Student: The target is an Xcc1710-like domain-containing protein from Betaproteobacteria, possibly just one domain of it: MKIASQDNPDILKISRVTSICVDVGEAQITQPFFLGVNHPVNSWIAAMEKITVDAIEQLPLEQYELLLLGTGSKYTVLENDCMGFLSNAIPFEVMTTVSACRTFNIVAGEGRKVLLAALIGSENKTQE

The starting design is a 63-residue minibinder: MGYLDRLWSELRRVLREYLGGSEESKRFVVEQYKRVYMKFGYDEEEARNMAENFLRQYLFRLQ

Co-folded model of the target and the binder:
């Protein structure tokens, strides 16, 4: 899928998403990260970690009006404590990372203050 | 209104009309949410997961 290139250069866009990496601008991201509109990509939790309340508390939620949470290459149900925390903190959606990145581009392109936080690196053992 | 605002508005209207607490009512609501998510471009498996999660959010707020 192509991403329109007529946008404001200060807005970072996700240009490519696969099950093992996400390209943001010139950076290729292969570890869990968070990205807010108009802000640079940041490291988040370690690869293979689950999303816990502690992981969510690392996110700068108060700076954004909504959160898109990517659970990796496969959908993972959030634990009840995470659901309770987020349900009282910020509007949010949970989906696979590919879907979260594509949704982020749409929502950020509308000018909303959206935060994306996503797992990557579920597994690919492709060494040879 | 923005993309997610329109989506969420449709979801909340569905929930309000069908909230009854039975397992049958919950399954019906999840199916309706799934159809809304599919209209917004998510495939069926993803849409079902998102639909179930949206109902979970509402139930958490009722506690």
């Amino acid at each position: 899928m192509k991403i329109a290139s007529q946008d404001n250069p200060d807005i970072l866009k996700i240009s490519r998403v696969t099950s093992i990496c996400v390209d943001v601008g010139e950076a290729q991201i292969t570890q869990p990260f968070f990205l807010g509109v108009n802000h640079p990509v940041n490291s988040w939790i370690a690869a293979m970690e689950k999303i816990t309340v502690d992981a969510i508390e690392q996110l700068p939620l108060e700076q954004y009006e909504l959160l898109l949470l990517g659970t990796g290459s496969k959908y993972t149900v959030l634990e009840n404590d995470c659901m309770g925390f987020l349900s009282n903190a910020i509007p949010f959606e949970v989906m696979t990372t590919v879907s979260a990145c594509r949704t982020f581009n749409i929502v950020a392109g509308e000018g909303r203050k959206v935060l994306l936080a996503a797992l990557i690196g579920s597994e690919n053992k492709t060494q040879e | 209104m923005g993309y997610l605002d329109r989506l969420w508005s449709e979801l909340r209207r569905v929930l309000r009309e069908y909230l009854g607490g039975s397992e049958e009512s919950k399954r019906f609501v999840v199916e309706q949410y799934k159809r809304v998510y599919m209209k917004f471009g998510y495939d069926e498996e993803e849409a079902r997961n998102m639909a179930e999660n949206f109902l979970r959010q509402y139930l958490f707020r009722l506690q």

Where do they meet?

Tutor: The target offers hydrophobic side chains, including Leu66, Met83, Met95, Ile106 and Val107, interspersed with polar ones such as Glu93 and Arg112. The binder covers them mainly with its first and third helices, helped by Tyr37 in the second and Tyr42 in a loop. Every residue we mention numbered above 63 is the target's; the rest are the binder's. All structures and binding changes here are computed, and none has been measured. Each mutant is made from the best design so far, the incumbent, and compared with it.

Student: Take D5Q, Y37Q and F60I. Asp5 forms a salt bridge with Arg112, Tyr37 hydrogen-bonds to and packs against Glu93, and Phe60 covers Asn80, Met83 and Gly84. Is the combination expected to enhance or reduce affinity?

Tutor: It is expected to reduce it sharply. No reliable bound structure emerges. Losing a charge pair and two aromatic rings could explain that, but the blame cannot be divided.

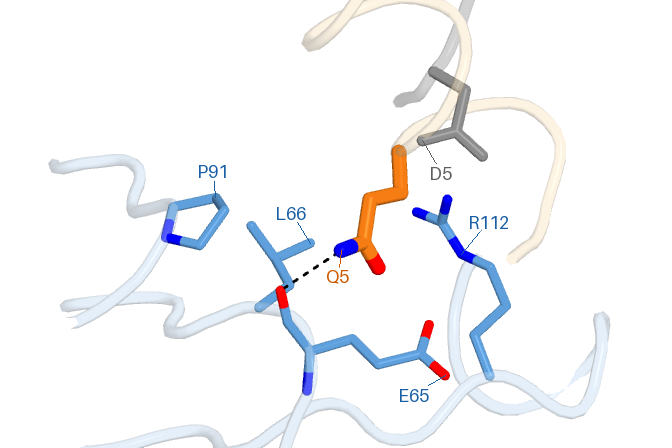
D5Q near target Glu65, Leu66, Pro91 and Arg112, with the old side chain gray, the new one orange and the target's residues blue. Dashes in these pictures mark polar contacts in a single prediction; only those that persist from model to model count as bonds in the text.

Student: Consider E46Q, F54L and F60W. Glu46 hydrogen-bonds to Thr96 and Ser99 and packs on Met95, Phe54 grazes Glu93, and Phe60 lies against Met83. If built, would this mutant beat the incumbent?

Tutor: Probably not; it is predicted to fall far short, with its placement uncertain. Glutamine may accept those hydrogen bonds less well than a carboxylate, and tryptophan may be too bulky.

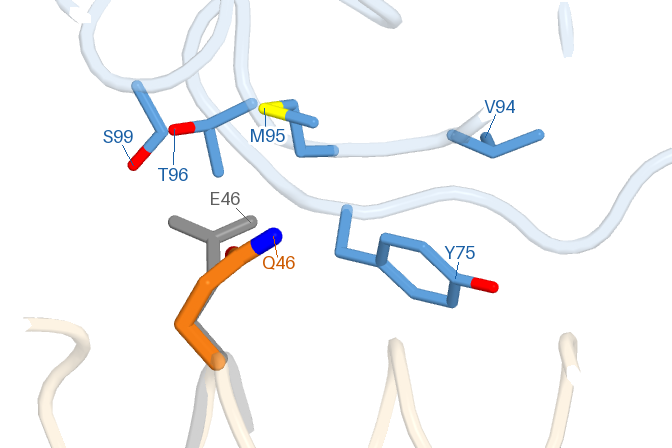
E46Q with target Tyr75, Met95, Thr96 and Ser99.

Student: Leu4, in the first helix, packs against Leu66 and Val107. Does L4M raise, lower or preserve binding?

Tutor: It raises predicted binding. Met4 keeps those partners and also reaches Glu93. Its longer, unbranched side chain probably adapts better to this mostly hydrophobic patch. This mutant becomes the incumbent.

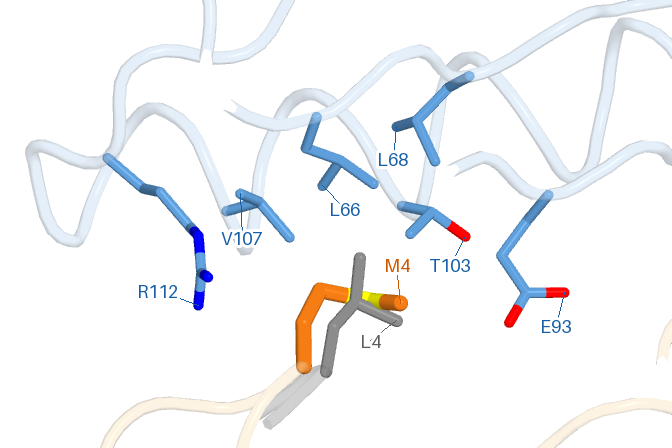
L4M with target Leu66, Glu93 and Val107.

Student: What about Y3F with R12Y? Tyr3 rests on Ile106 and its backbone hydrogen-bonds to Glu110; Arg12 has no lasting target contact. Gain, loss or neutral?

Tutor: A predicted gain, and both mutations carry forward. Phe3 does what tyrosine did, and Tyr12 makes no stable contact either, so the contacts leave the improvement unexplained.

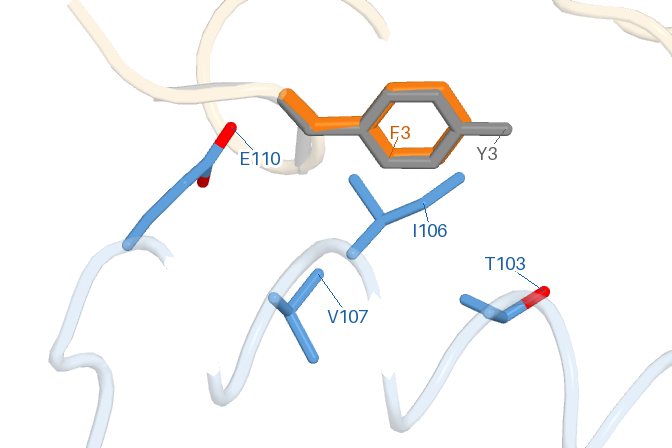
Y3F with target Thr103, Ile106, Val107 and Glu110.

Student: Now F3H, Y42L and R61K. Phe3 sits on Ile106, Tyr42 packs on Ser99 and hydrogen-bonds to Thr103, and Arg61 leans on Ser87. What are they likely to do to binding?

Tutor: Likely diminish it greatly, and the complex cannot be modelled with confidence. Leucine lacks tyrosine's hydrogen-bonding hydroxyl, and histidine is a more polar partner for Ile106; either might matter.

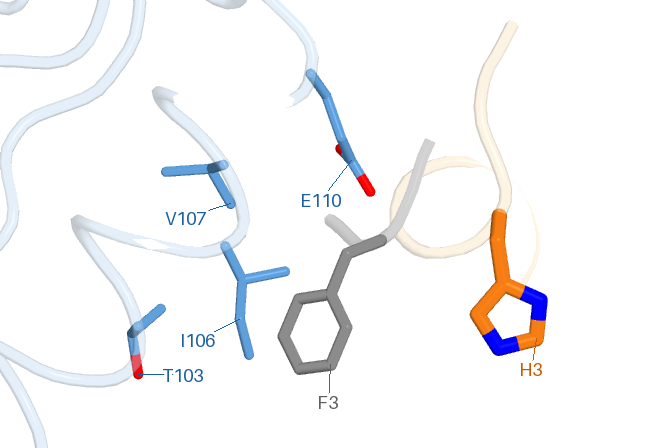
F3H laid onto the earlier design's pose, with target Ile106 and Glu110.

Student: F3R and Y37I replace the rings against Ile106 and Glu93. Should we expect enhanced or reduced affinity?

Tutor: Expect it to be much reduced, with no dependable binding mode. Arginine puts a charge beside a hydrophobic residue, and isoleucine's side chain cannot hydrogen-bond to Glu93. Both are plausible costs.

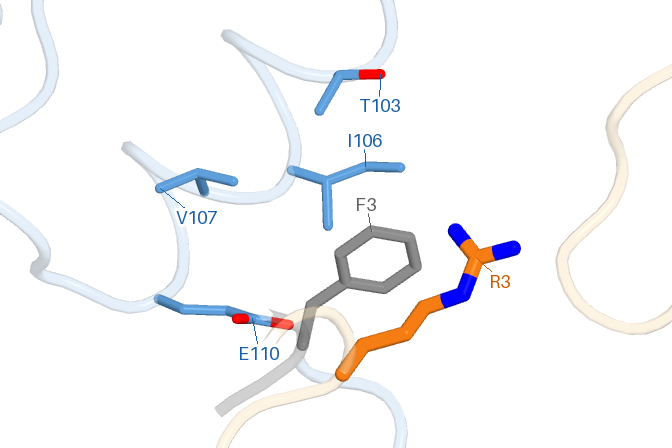
F3R with target Thr103, Ile106 and Glu110.

Student: Met4 touches Leu66, Glu93 and Val107, and Arg61 touches Ser87. Would a mutant with M4F and R61A outbind the incumbent?

Tutor: Probably not; it falls short in the prediction. Phe4 adds contacts with Leu68 and Thr103, while Ala61 loses Ser87. The rigid ring may crowd its site, or the shortening at 61 may outweigh the extra packing. More contacts need not mean a better design.

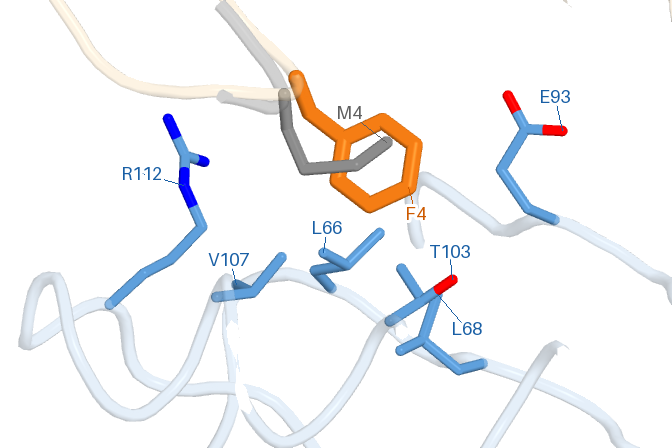
M4F with target Leu66, Leu68, Glu93, Thr103 and Val107.

Student: Q57Y, F60L and R61D all lie in the third helix. Gln57 packs on Met83 and Phe92 and hydrogen-bonds to Phe92's backbone, Phe60 covers Asn80, Met83 and Gly84, and Arg61 meets Ser87. Is binding raised, lowered or preserved?

Tutor: Lowered, by prediction. Tyr57 packs on Ser87 and Phe92 without the hydrogen bond, Leu60 only brushes Asn80 and Met83, and Asp61 loses its hold. Asn53 also leaves Val94. Added packing by Phe3 and Trp8 apparently cannot offset the loosened third helix.

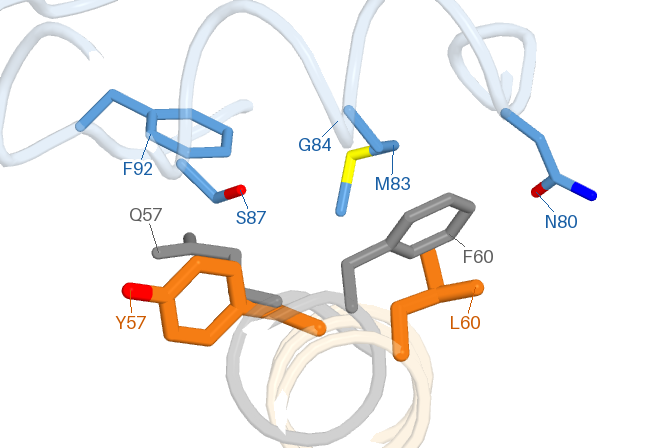
Q57Y and F60L with target Asn80, Met83, Gly84, Ser87 and Phe92.

Student: Take G2H, F60S and R61Y. Gly2 just skims Glu110, Phe60 spans Met83 and Gly84, and Arg61 rests on Ser87. Is that a gain, a loss or neutral?

Tutor: A large predicted loss, with no trustworthy placement on the target. I suspect serine is too small to cover the surface that Phe60 did, though the other mutations may contribute.

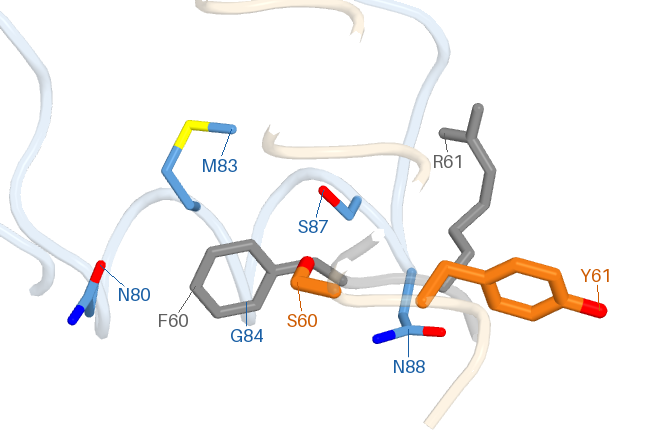
R61Y and F60S laid onto the earlier design's pose, with target Met83, Gly84 and Ser87.

Student: What is R61Q alone likely to do to binding, given Arg61's packing on Ser87?

Tutor: Likely next to nothing, so the incumbent stays. Gln61 still packs on Ser87, although Gln57 slips off Met83. That suggests the positive charge is dispensable here.

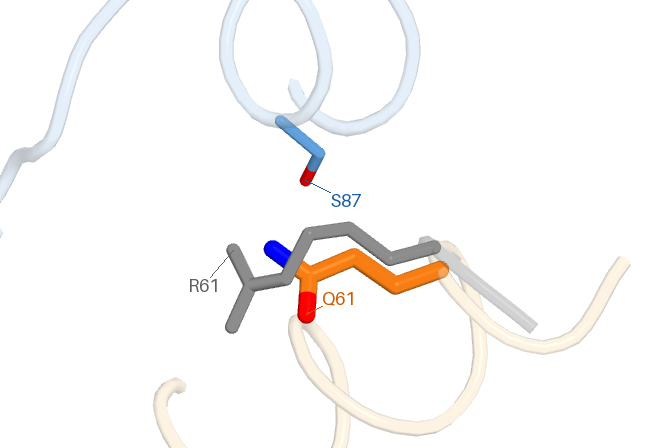
R61Q with target Ser87.

Student: Consider F3W, R56Q and F60P. Phe3 contacts Ile106, Arg56 hydrogen-bonds to Asn80 and the backbone of Leu78, and both Arg56 and Phe60 pack on Met83. Are these expected to be affinity-enhancing or affinity-reducing?

Tutor: Expected to be strongly reducing, and the bound arrangement is unresolved. Proline could disrupt the third helix, glutamine may not reach arginine's partners, and tryptophan may fit poorly.

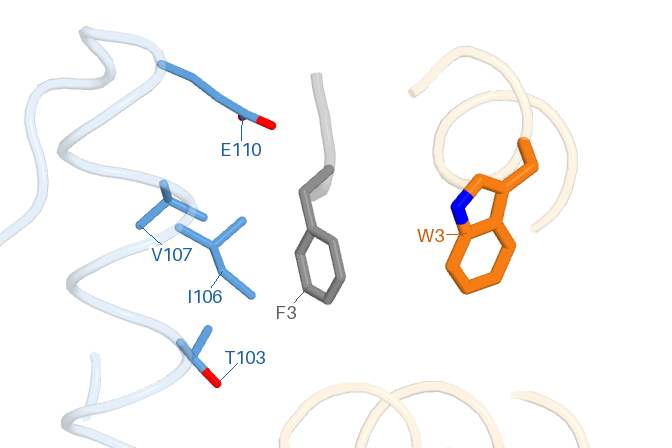
F3W laid onto the earlier design's pose, with target Ile106 and Glu110.

Student: Tyr37 hydrogen-bonds to Glu93, and Arg61 touches Ser87. Assuming Y37W with R61I were built, would it beat the incumbent?

Tutor: Probably not; it is predicted to trail badly. Trp37 packs on Glu93 and Met95 but makes no hydrogen bond, while Ile61 keeps Ser87. Met4 loses Leu66, Glu46 loses Met95 and Asn53 loses Met83, so perhaps the larger ring unsettles the wider interface.

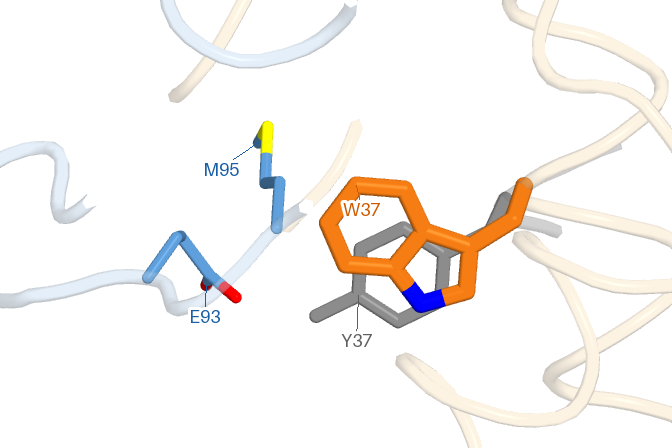
Y37W with target Glu93 and Met95.

Student: Asn49, in the third helix, packs on Tyr75. Does N49H raise, lower or preserve binding?

Tutor: It roughly preserves predicted binding, and Asn49 stays. His49 also packs on Tyr75, while Asn53 loses Val94. A ring seems to offer no advantage over the amide.

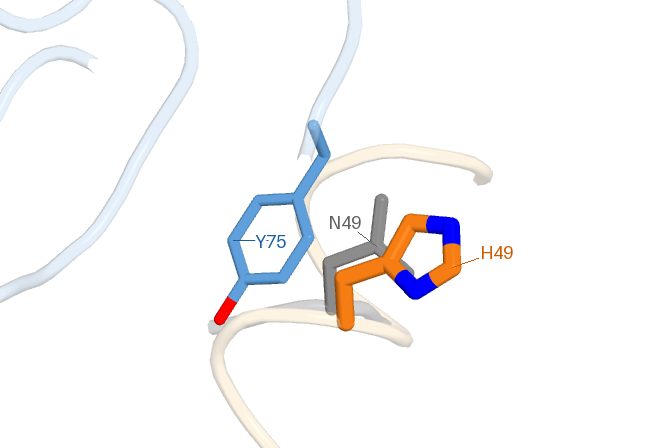
N49H with target Tyr75.

Student: Now F3Y, Y33F and L62Q. Phe3 packs on Ile106, with its backbone bonded to Glu110; Tyr33 and Leu62 have no persistent target contacts. Would you label this gain, loss or neutral?

Tutor: Gain, as computed, making this the incumbent. The restored Tyr3 keeps the same contacts, and Phe33 and Gln62 gain none. Effects on the binder's own fold are possible, but the interface offers no explanation. Since improvements accompany both directions of the swap at position 3, neither ring is shown to be superior.

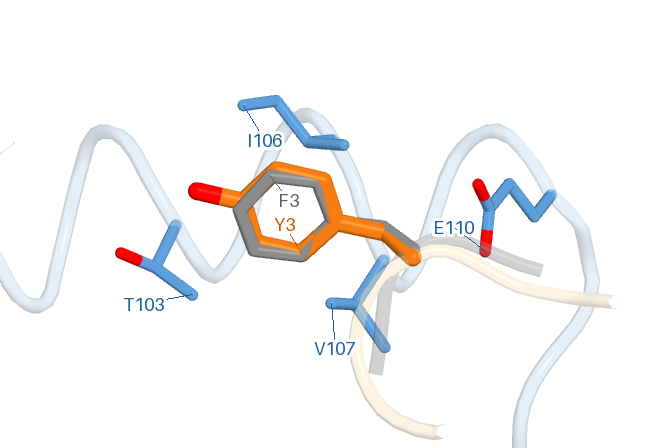
F3Y with target Thr103, Ile106, Val107 and Glu110.

Student: In this incumbent, Met4 packs on Glu93 and Val107. What is M4P likely to do to binding?

Tutor: Likely diminish it. Pro4 touches Leu66 and Arg112 instead, Tyr3 shifts from Ile106 to Thr103, and Tyr42 stops packing on Ser99, though Met50 gains Glu93. Proline probably lacks the reach and may alter how the first helix sits.

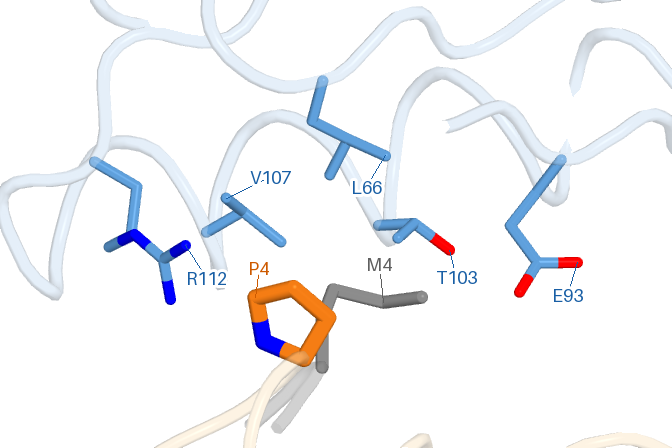
M4P with target Leu66, Glu93, Val107 and Arg112.

Student: Take W8R, N49H and Q57R. Trp8 packs on Leu66 and Pro91 and hydrogen-bonds to Glu93, Asn49 meets Tyr75, and Gln57 contacts Met83 and Phe92. Is affinity expected to be enhanced or reduced?

Tutor: Expected to be reduced. Both arginines form salt bridges with Glu93, His49 keeps Tyr75, and Arg57 retains the backbone hydrogen bond to Phe92. But Arg8 gives up Leu66 and Pro91, Arg57 gives up Met83, and Glu46 loses Met95. Salt bridges carry a cost in shed water and may not repay that packing.

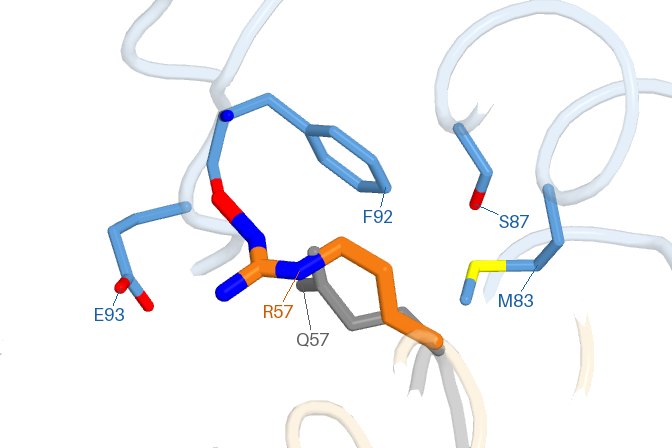
Q57R with target Met83, Phe92 and Glu93.

Student: W8K, Y37R and N49H replace both rings that hydrogen-bond to Glu93, plus the residue on Tyr75. Would that mutant bind better than the incumbent?

Tutor: Probably not; its modelled binding is weaker. Lys8 and Arg37 pair with Glu93 and His49 stays on Tyr75, but the rings' packing disappears. Met4 also loses Val107, Glu46 loses Met95 and Arg61 loses Ser87. Again, charge seems a poor substitute for an aromatic side chain that both packs and hydrogen-bonds.

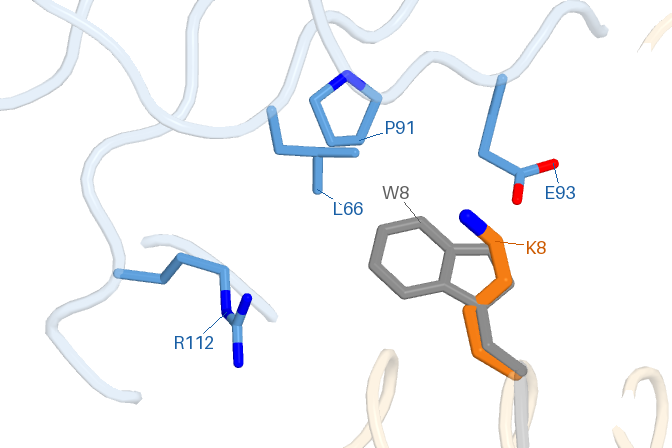
W8K with target Leu66, Pro91 and Glu93.

Student: And N49H alone on this incumbent, where Asn49 still touches Tyr75: does it raise, lower or preserve binding?

Tutor: It is predicted to preserve it, near enough, and is not adopted. His49 keeps Tyr75, while Glu46 loses Met95. This suggests that the other mutations account for the losses in those two triple mutants.

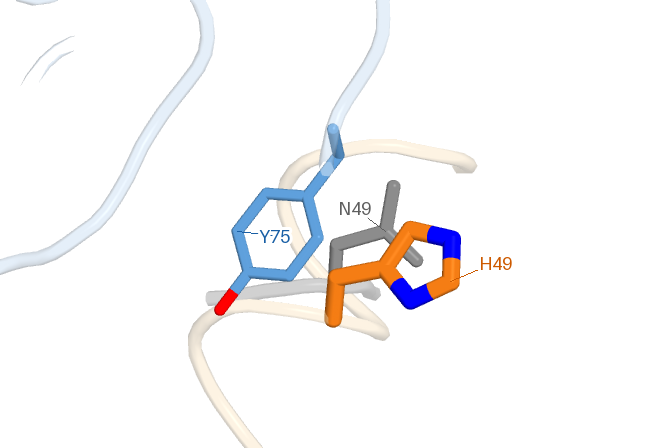
N49H beside target Tyr75.

Student: Which design is best overall?

Tutor: The one carrying L4M, R12Y, Y33F and L62Q, with Tyr3 restored. It is predicted to bind far better than the start, with a confidently modelled interface.

Its sequence is: MGYMDRLWSELYRVLREYLGGSEESKRFVVEQFKRVYMKFGYDEEEARNMAENFLRQYLFRQQ

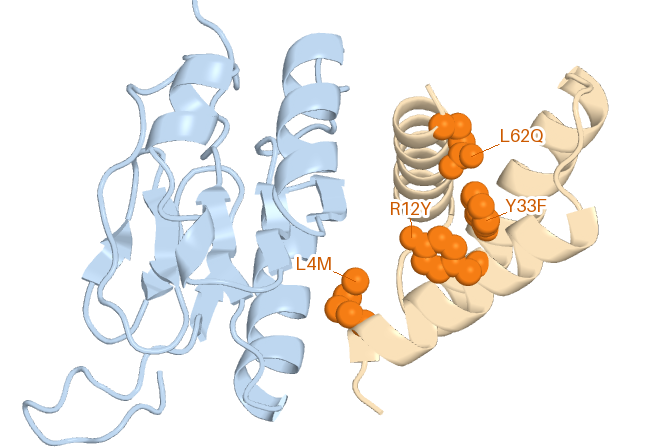
The whole final complex, target pale blue and binder pale orange, with side chains that differ from the start as orange spheres.

Student: So what does this target want from a binder?

Tutor: The predictions favor hydrophobic packing combined with well-placed hydrogen bonds. In the first helix, that means tyrosine or phenylalanine at 3 against Ile106, flexible methionine at 4 against Val107, and Asp5 paired with Arg112. Around Glu93, they favor Trp8 and Tyr37 as hydrogen-bonding rings.

The best design also keeps Tyr42 bonded to Thr103, Glu46 to Thr96 and Ser99, Arg56 to Leu78 and Asn80, and Gln57 to Phe92's backbone, with Phe60 covering Met83 and Gly84. Apart from positions 3 and 4, these only ever appear in losing combinations when changed, so their individual importance is inferred. Met50 and Asn53 add packing but are untested. Position 49 tolerates histidine, and 61 glutamine.

The predictions argue against proline at 4, replacing Phe60 or Tyr37, and trading aromatic packing for salt bridges to Glu93.